# Mutations at the interface of a minibinder and a Bacteroidota thioredoxin

A histidine on a helix, with three acidic residues close by in the sequence, marked the binding site on the target, a thioredoxin from Bacteroidota. The binder was a helical miniprotein of 90 residues.

Target sequence: MDIKKFWDEAVTYNEYLRHAGEILGNPRNQQDVDYLEYYKLGIQRMNRMSEKYLPNEKQVETLAQKNFKGRILIISEAWCGDASQAIPVVVKFFEQYEVRITYRDQEPSLIDDFLTNGGKSIPIILFLDEDFNVIGQWGPRPAHGKELLNKYKNDPENYTKDDFYHELQVYYARNKGYDTIEELLEIIPSGK

Starting binder sequence: MKLTIKEVIEKLKKLFEEYSENPDSSEEDFKKEFKKIIDQLDLSKEDKEILAEVFGDPFAMYLFSPHPLDPEEKERLYNVLEKILKMMEK

Predicted starting complex, target first:
């Protein structure tokens, strides 16, 4: 898969938000119509997180010590709940770097090379070196989010899908991106 | 005076019903009333803000259904909220 081609065609966060707003005002097809409330909530959550998120000082120091020289490419869709909680944090924390977004549902899609247990789960966050080699991959959720999903899968009668979705949102609201950045920093290679 | 979780859930059920049944109701009035009800819990300011963010939007309660929730589905969501409030009280 030609990563540089996807990077060159990828959009900025501001373009990503603008495109979501355009879909909300003028849906292109029946899928957009069906997803309008998801797009609306996603935009609200991304804007709220962008306003409220403050980078942690120790995490900023860790990034500086990593001496990372590359770029960040995210596979996402604006209707995705997990992505709405991760992307604004990543964009702000890595504001000194180039961060771009490629769409999961575009054709062709980069997601086919980055499946999660055979599924097209998003967001997927890729760290690219200066030659556009993938040197790190993260997603779609922090470890605690994965624990909540497994709790649902292991006991759906007593911990339902609704329990999982709402507790996940409470977790994101409380954690405010701290765990996401911690995990991303572990993936970035030190120096070199 | 602080209310119990059960008393707050009953107030939230009434708020939701009033919003759903009244075409003149506004999203902003719902958010305002939601905050007033949540303020009656003995929770931290941060936890109250989290509750308002996650549950204080009338559309957030419907996100996982493309259709208006029936009474049984609504009861399941209220049970989820009750579980979360108990968890926050700890």

All structures, and all verdicts on whether binding strengthened, weakened or held, came from computation rather than measurement. Each variant was compared with the template, the best design up to that point.

## Helix 3 across the target surface

The first variant, L63E, replaced a binder leucine in helix 3 that rested against target L41. Predicted affinity was essentially unchanged, and the template was kept. The glutamate only grazed target Y38 and H166, while binder E53 gained a salt bridge to target R48. Either the leucine contact mattered little or the new ion pair offset its loss.

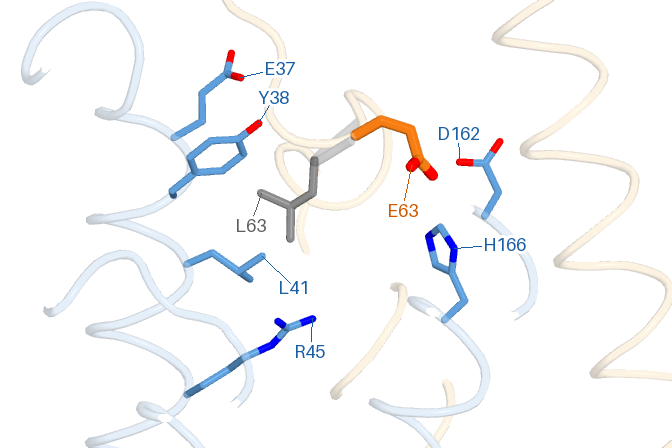
L63E with target E37, Y38, L41, R45, D162 and H166; in the close-ups, old side chains are gray, new ones orange and target residues blue. The close-ups each come from a single predicted structure, whose polar contacts are dashed; the text counts only contacts that most of the models share.

I50E and F55Q were tested together. Binder I50 had lain against target V170, A173 and R174, and F55 against target H166. The variant ranked far worse and was discarded. It could not be docked reliably, so its contacts were unknown. Making two nonpolar contact residues polar plausibly undermined the interface, though their effects could not be separated.

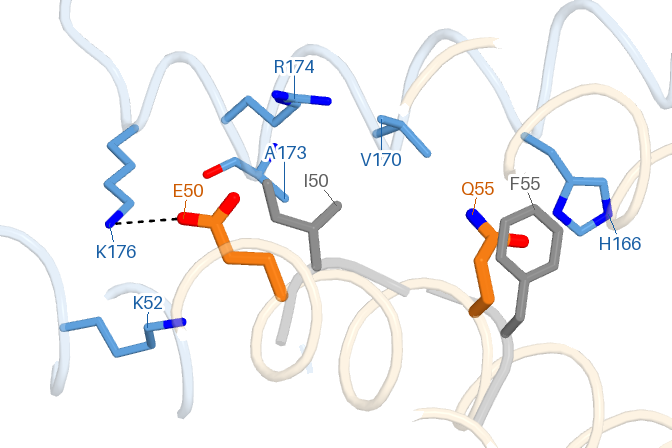
I50E and F55Q near target H166, V170, A173 and R174.

Another variant combined V54R and L63Y, at binder positions that touched target Q169 and V170, and target L41, respectively. Predicted affinity was much lower, and the pair was dropped. No dependable binding mode emerged. A long, charged arginine may have fitted poorly in the valine's place, but the bulkier tyrosine could also have been responsible.

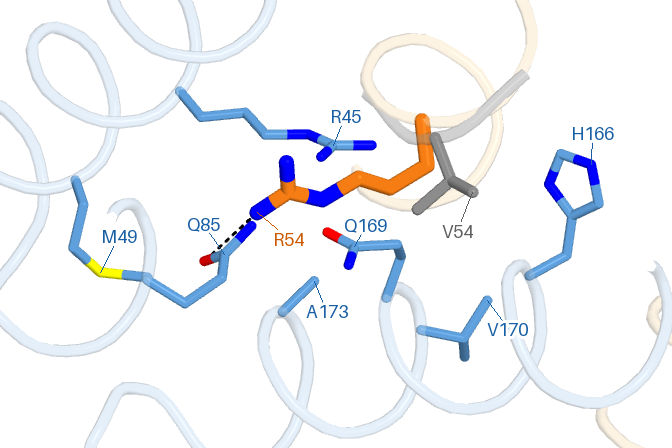
V54R near target R45, H166, Q169, V170 and A173.

Q40E altered a binder residue in helix 2 with no persistent target contact, while F59L replaced a phenylalanine lying against target E37. The variant ranked level with the template and was not adopted. Binder E40 stayed clear of the target, L59 touched target E37, K40 and L41, and the bridge from binder E53 to target R48 appeared again. An aromatic ring seemed unnecessary at position 59.

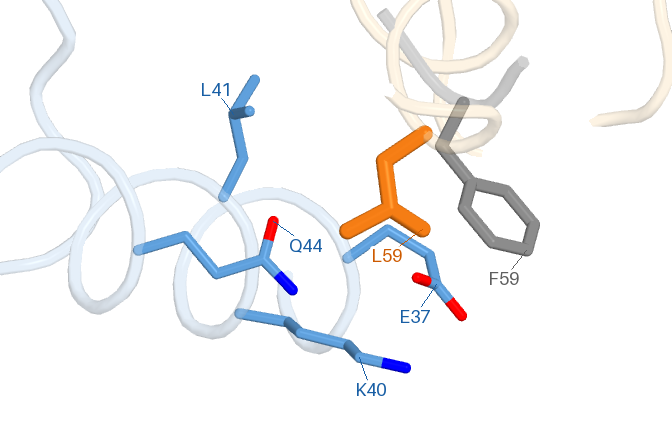
F59L with target E37, K40, L41 and Q44.

F59Y and L63I changed the binder residues that contacted target E37 and L41, respectively. The pair was expected to preserve affinity, so the template stood. Y59 lay against target K40 and hydrogen-bonded to it, I63 retained the L41 contact, and binder F55 reached target V170. These conservative changes apparently traded contacts of similar value.

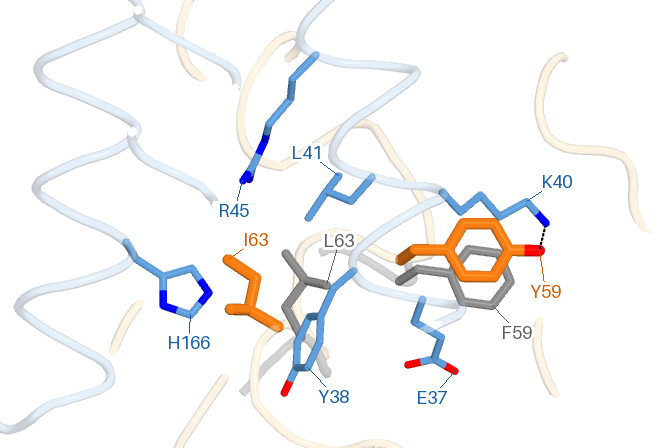
F59Y and L63I with target E37, Y38, K40, L41 and H166.

## Helix 4 and the end of helix 3

L77K replaced a leucine in binder helix 4 that only brushed target H166. Predicted affinity was higher, and this variant became the template. The lysine lay along target D162 and formed a salt bridge with it. The gain probably came from turning a marginal nonpolar contact into a complementary charge pair.

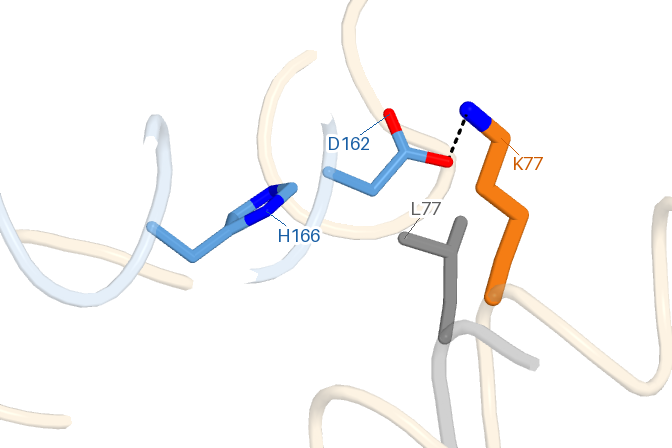
L77K with target D162 and H166.

F64V shortened a binder side chain that sat against target Y165 and H166. The variant was inferior by the score and was rejected. Valine still touched both residues, so the contacts alone did not explain the loss, although its smaller side chain may have covered the two rings less fully.

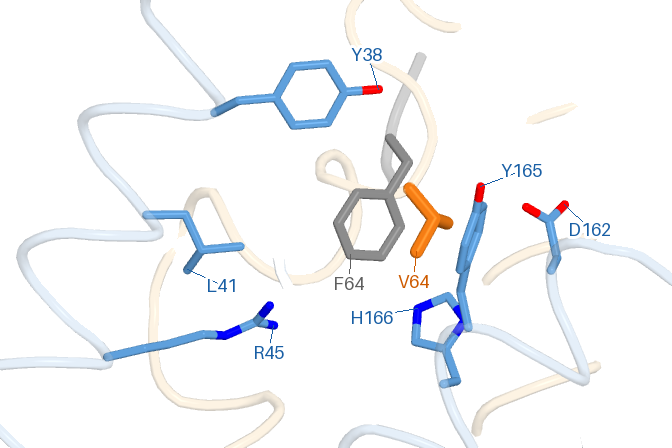
F64V with target L41, R45, Y165 and H166.

P66E changed a proline in the following binder loop that had only slight contact with target Y38. The ranking hardly moved, and the mutation was not retained. The glutamate found no lasting partner, and binder F64 lost its contact with target H166. Position 66 appeared peripheral to the interface.

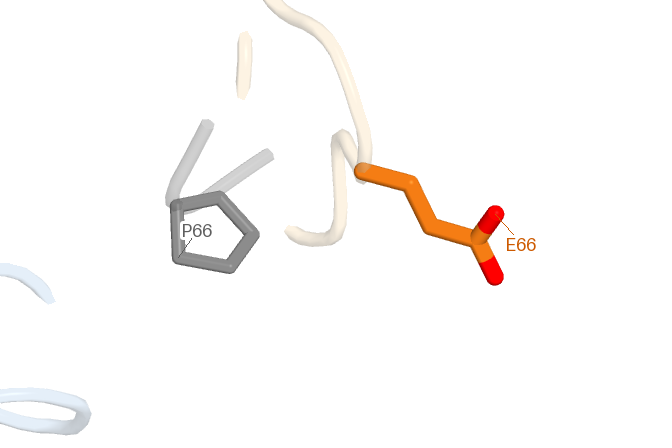
P66E, with the old binder laid onto the new pose and no target residue close enough to draw.

## The body of helix 3

I50W was paired with L63S. Binder I50 touched target V170, A173 and R174, whereas L63 had no consistent contact in this template. The pair was expected to reduce affinity sharply and was abandoned. The model gave no trustworthy arrangement of the complex. Tryptophan may have been too large for the isoleucine's site, although an effect of the serine could not be excluded.

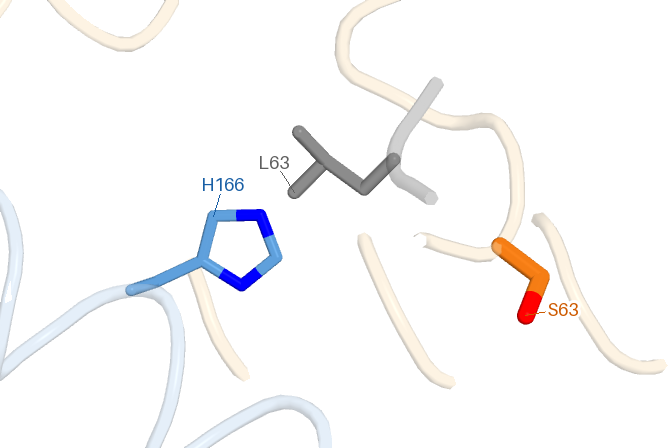
L63S with target H166, the variant laid onto the earlier design's pose.

P58L replaced a proline within binder helix 3 that made no stable target contact. The variant ranked far better and became the template. The leucine settled against target H166, and the binder shifted on the target. Binder E27 gained a hydrogen bond to target Q44, D57 a salt bridge to target R48, and M61 a contact with target E37. Binder F64 left target Y165 and H166, and K77 lost its close packing against target D162.

Proline lacks a backbone amide hydrogen and restricts helix geometry, so its removal may have let helix 3 seat differently. The benefit could have come from this rearrangement as much as from the leucine's own contact.

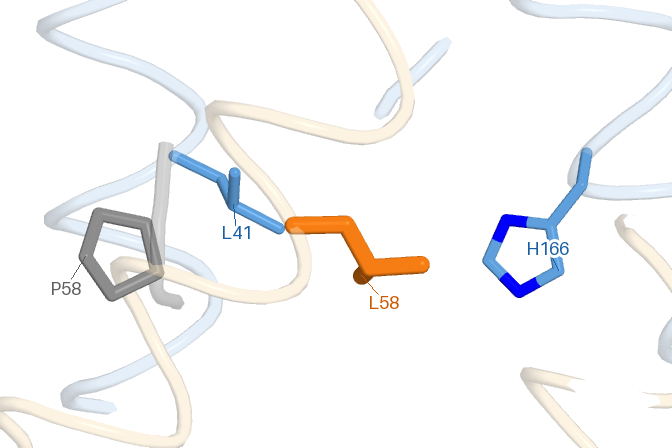
P58L with target L41 and H166, the old binder laid onto the new pose.

## Helix 4 and the flanking positions

E21K, at a position in binder helix 1 with no regular target contact, was combined with V80S, which replaced a valine lying against target D162, D163 and H166. The variant was superior by the score, and both mutations were carried forward. K21 remained away from the interface. S80 kept the D162 contact and hydrogen-bonded to H166 and to both the side chain and backbone of D163.

Elsewhere, binder D57, M61 and K77 gained packing against target L41, Y38 and D162, respectively. Binder L58 lost its contact with target H166, H67 its hydrogen bond to target E37, and R76 its salt bridge to target D162. A small hydroxyl group plausibly suited this polar patch better than valine, but E21K also made the binder less negative, and neither mutation was tested alone.

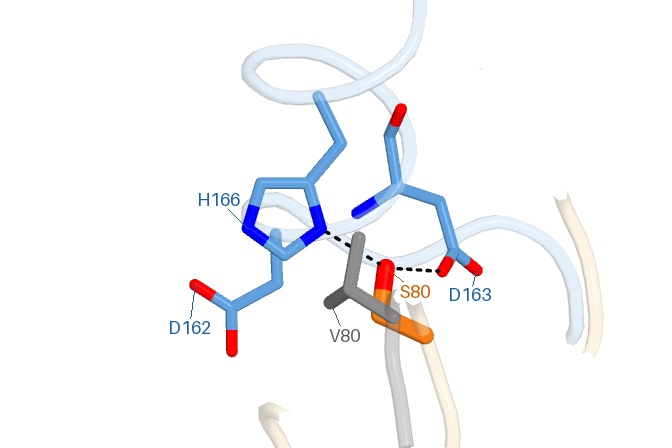
V80S with target D162, D163 and H166.

H67N changed a binder loop residue that skimmed target V33 and E37, and the accompanying M87K changed a helix 4 residue resting on target E167. Predicted affinity was about the same, and neither was kept. N67 had no sustained contact. K87 formed a salt bridge with E167 but also approached target K151, whose like charge may have cancelled the benefit.

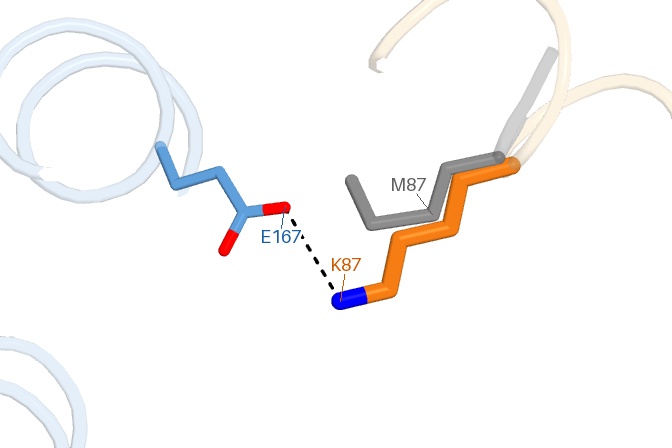
M87K with target E167.

H67N was also paired with F16Y, in binder helix 1. The histidine had lightly touched target V33 and E37, while the phenylalanine had no enduring target contact. The variant was equivalent by the score, leaving the template in place. Y16 stayed out of the interface and N67 only grazed E37, consistent with a minor role for both positions.

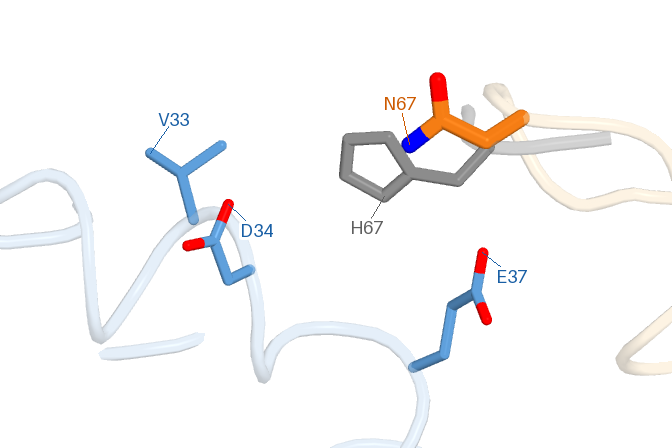
H67N with target V33, D34 and E37.

## Contacts along helices 3 and 4

M61V replaced a binder methionine spanning target E37, Y38 and L41. It ranked alongside the template and was not taken up. Valine touched target E37, K40 and L41. Binder L58 regained target H166, and Y62 and S65 packed against target E37, while D57 and K77 lost packing against target L41 and D162, respectively. The redistributed contacts seemed to balance out.

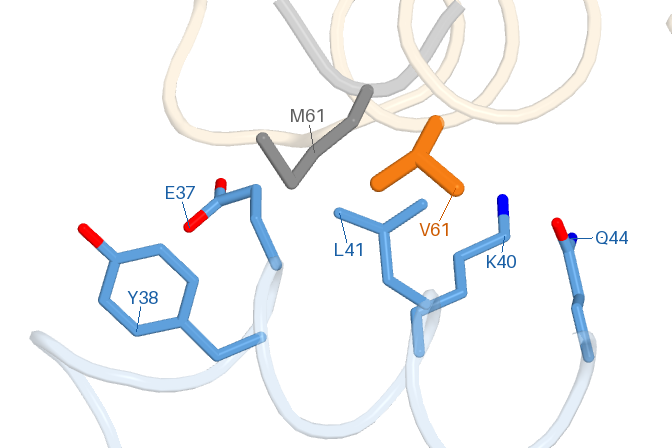
M61V with target E37, Y38, K40, L41 and Q44.

D47E and S80R lengthened two binder side chains. D47 had formed a salt bridge with target R174, and S80 had touched target D162 and hydrogen-bonded to D163 and H166. Predicted affinity was far lower, and the variant was rejected. E47 scarcely contacted R174. R80 lay against D162 and H166 and formed a salt bridge with D162, but the serine's hydrogen bonds were gone.

Binder K77 also lost its packing and salt bridge with target D162, and M61 lost target Y38, while F64 gained a backbone hydrogen bond to target K40. The arginine may simply have displaced K77 as the partner of D162, although the broken R174 bridge could equally have driven the decline.

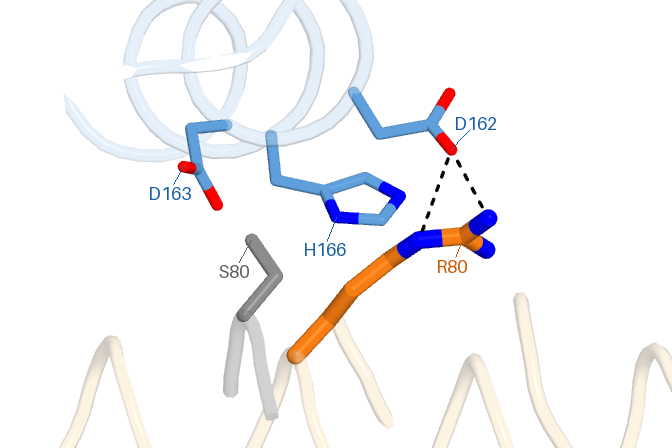
S80R with target D162, D163 and H166.

M87K was tested alone, replacing the binder methionine against target E167. It was expected to leave affinity unchanged and was not adopted. The lysine again bridged to E167 while approaching target K151, and binder Y62 gained a hydrogen bond to target H166. Attraction and repulsion probably offset each other.

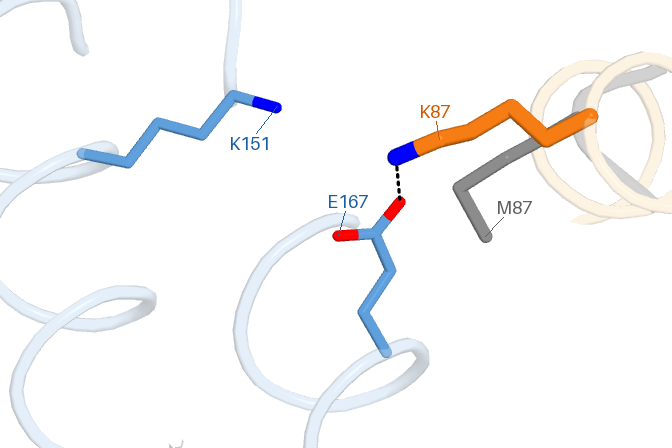
M87K with target K151 and E167.

## The resulting interface

The best design carried E21K, P58L, L77K and V80S. It ranked far better than the starting binder, and its interface was predicted with confidence.

Final binder sequence: MKLTIKEVIEKLKKLFEEYSKNPDSSEEDFKKEFKKIIDQLDLSKEDKEILAEVFGDLFAMYLFSPHPLDPEEKERKYNSLEKILKMMEK

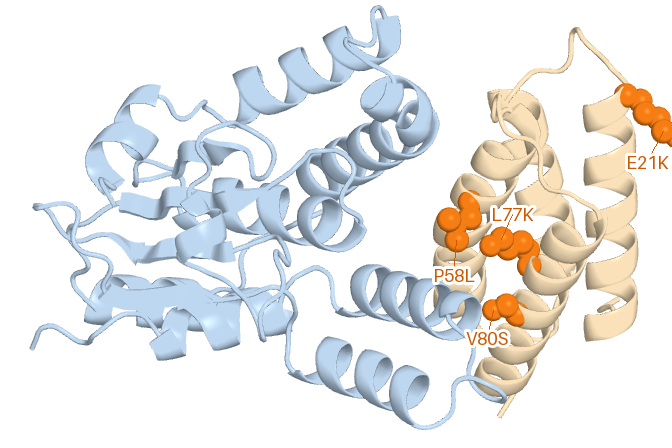
The final complex, with the target pale blue, the binder pale orange and side chains that differ from the start as orange spheres.

The predictions favored nonpolar side chains at binder I50, V54 and F55, covering target H166, Q169, V170, A173 and R174, with I84 and M87 extending that surface to target E167. Acidic binder residues met the target's basic ones: D47 paired with target R174, D57 with R48, E53 with K52 and E27 with K40. Leucine was strongly preferred to proline at binder position 58, while either methionine or valine served at 61, against target E37 and L41.

At target D162 and D163, the favored arrangement was lysine at binder positions 77 and 83, with a small hydrogen-bonding serine at 80. The predictions argued against polar or oversized replacements at binder positions 50, 54 and 55, and against lengthening 47 and 80, though all of that evidence came from paired mutations. Shrinking binder F64 was unfavorable while it lay against target Y165 and H166, and a new salt bridge to target E167 offered no predicted gain when it brought a positive charge close to target K151.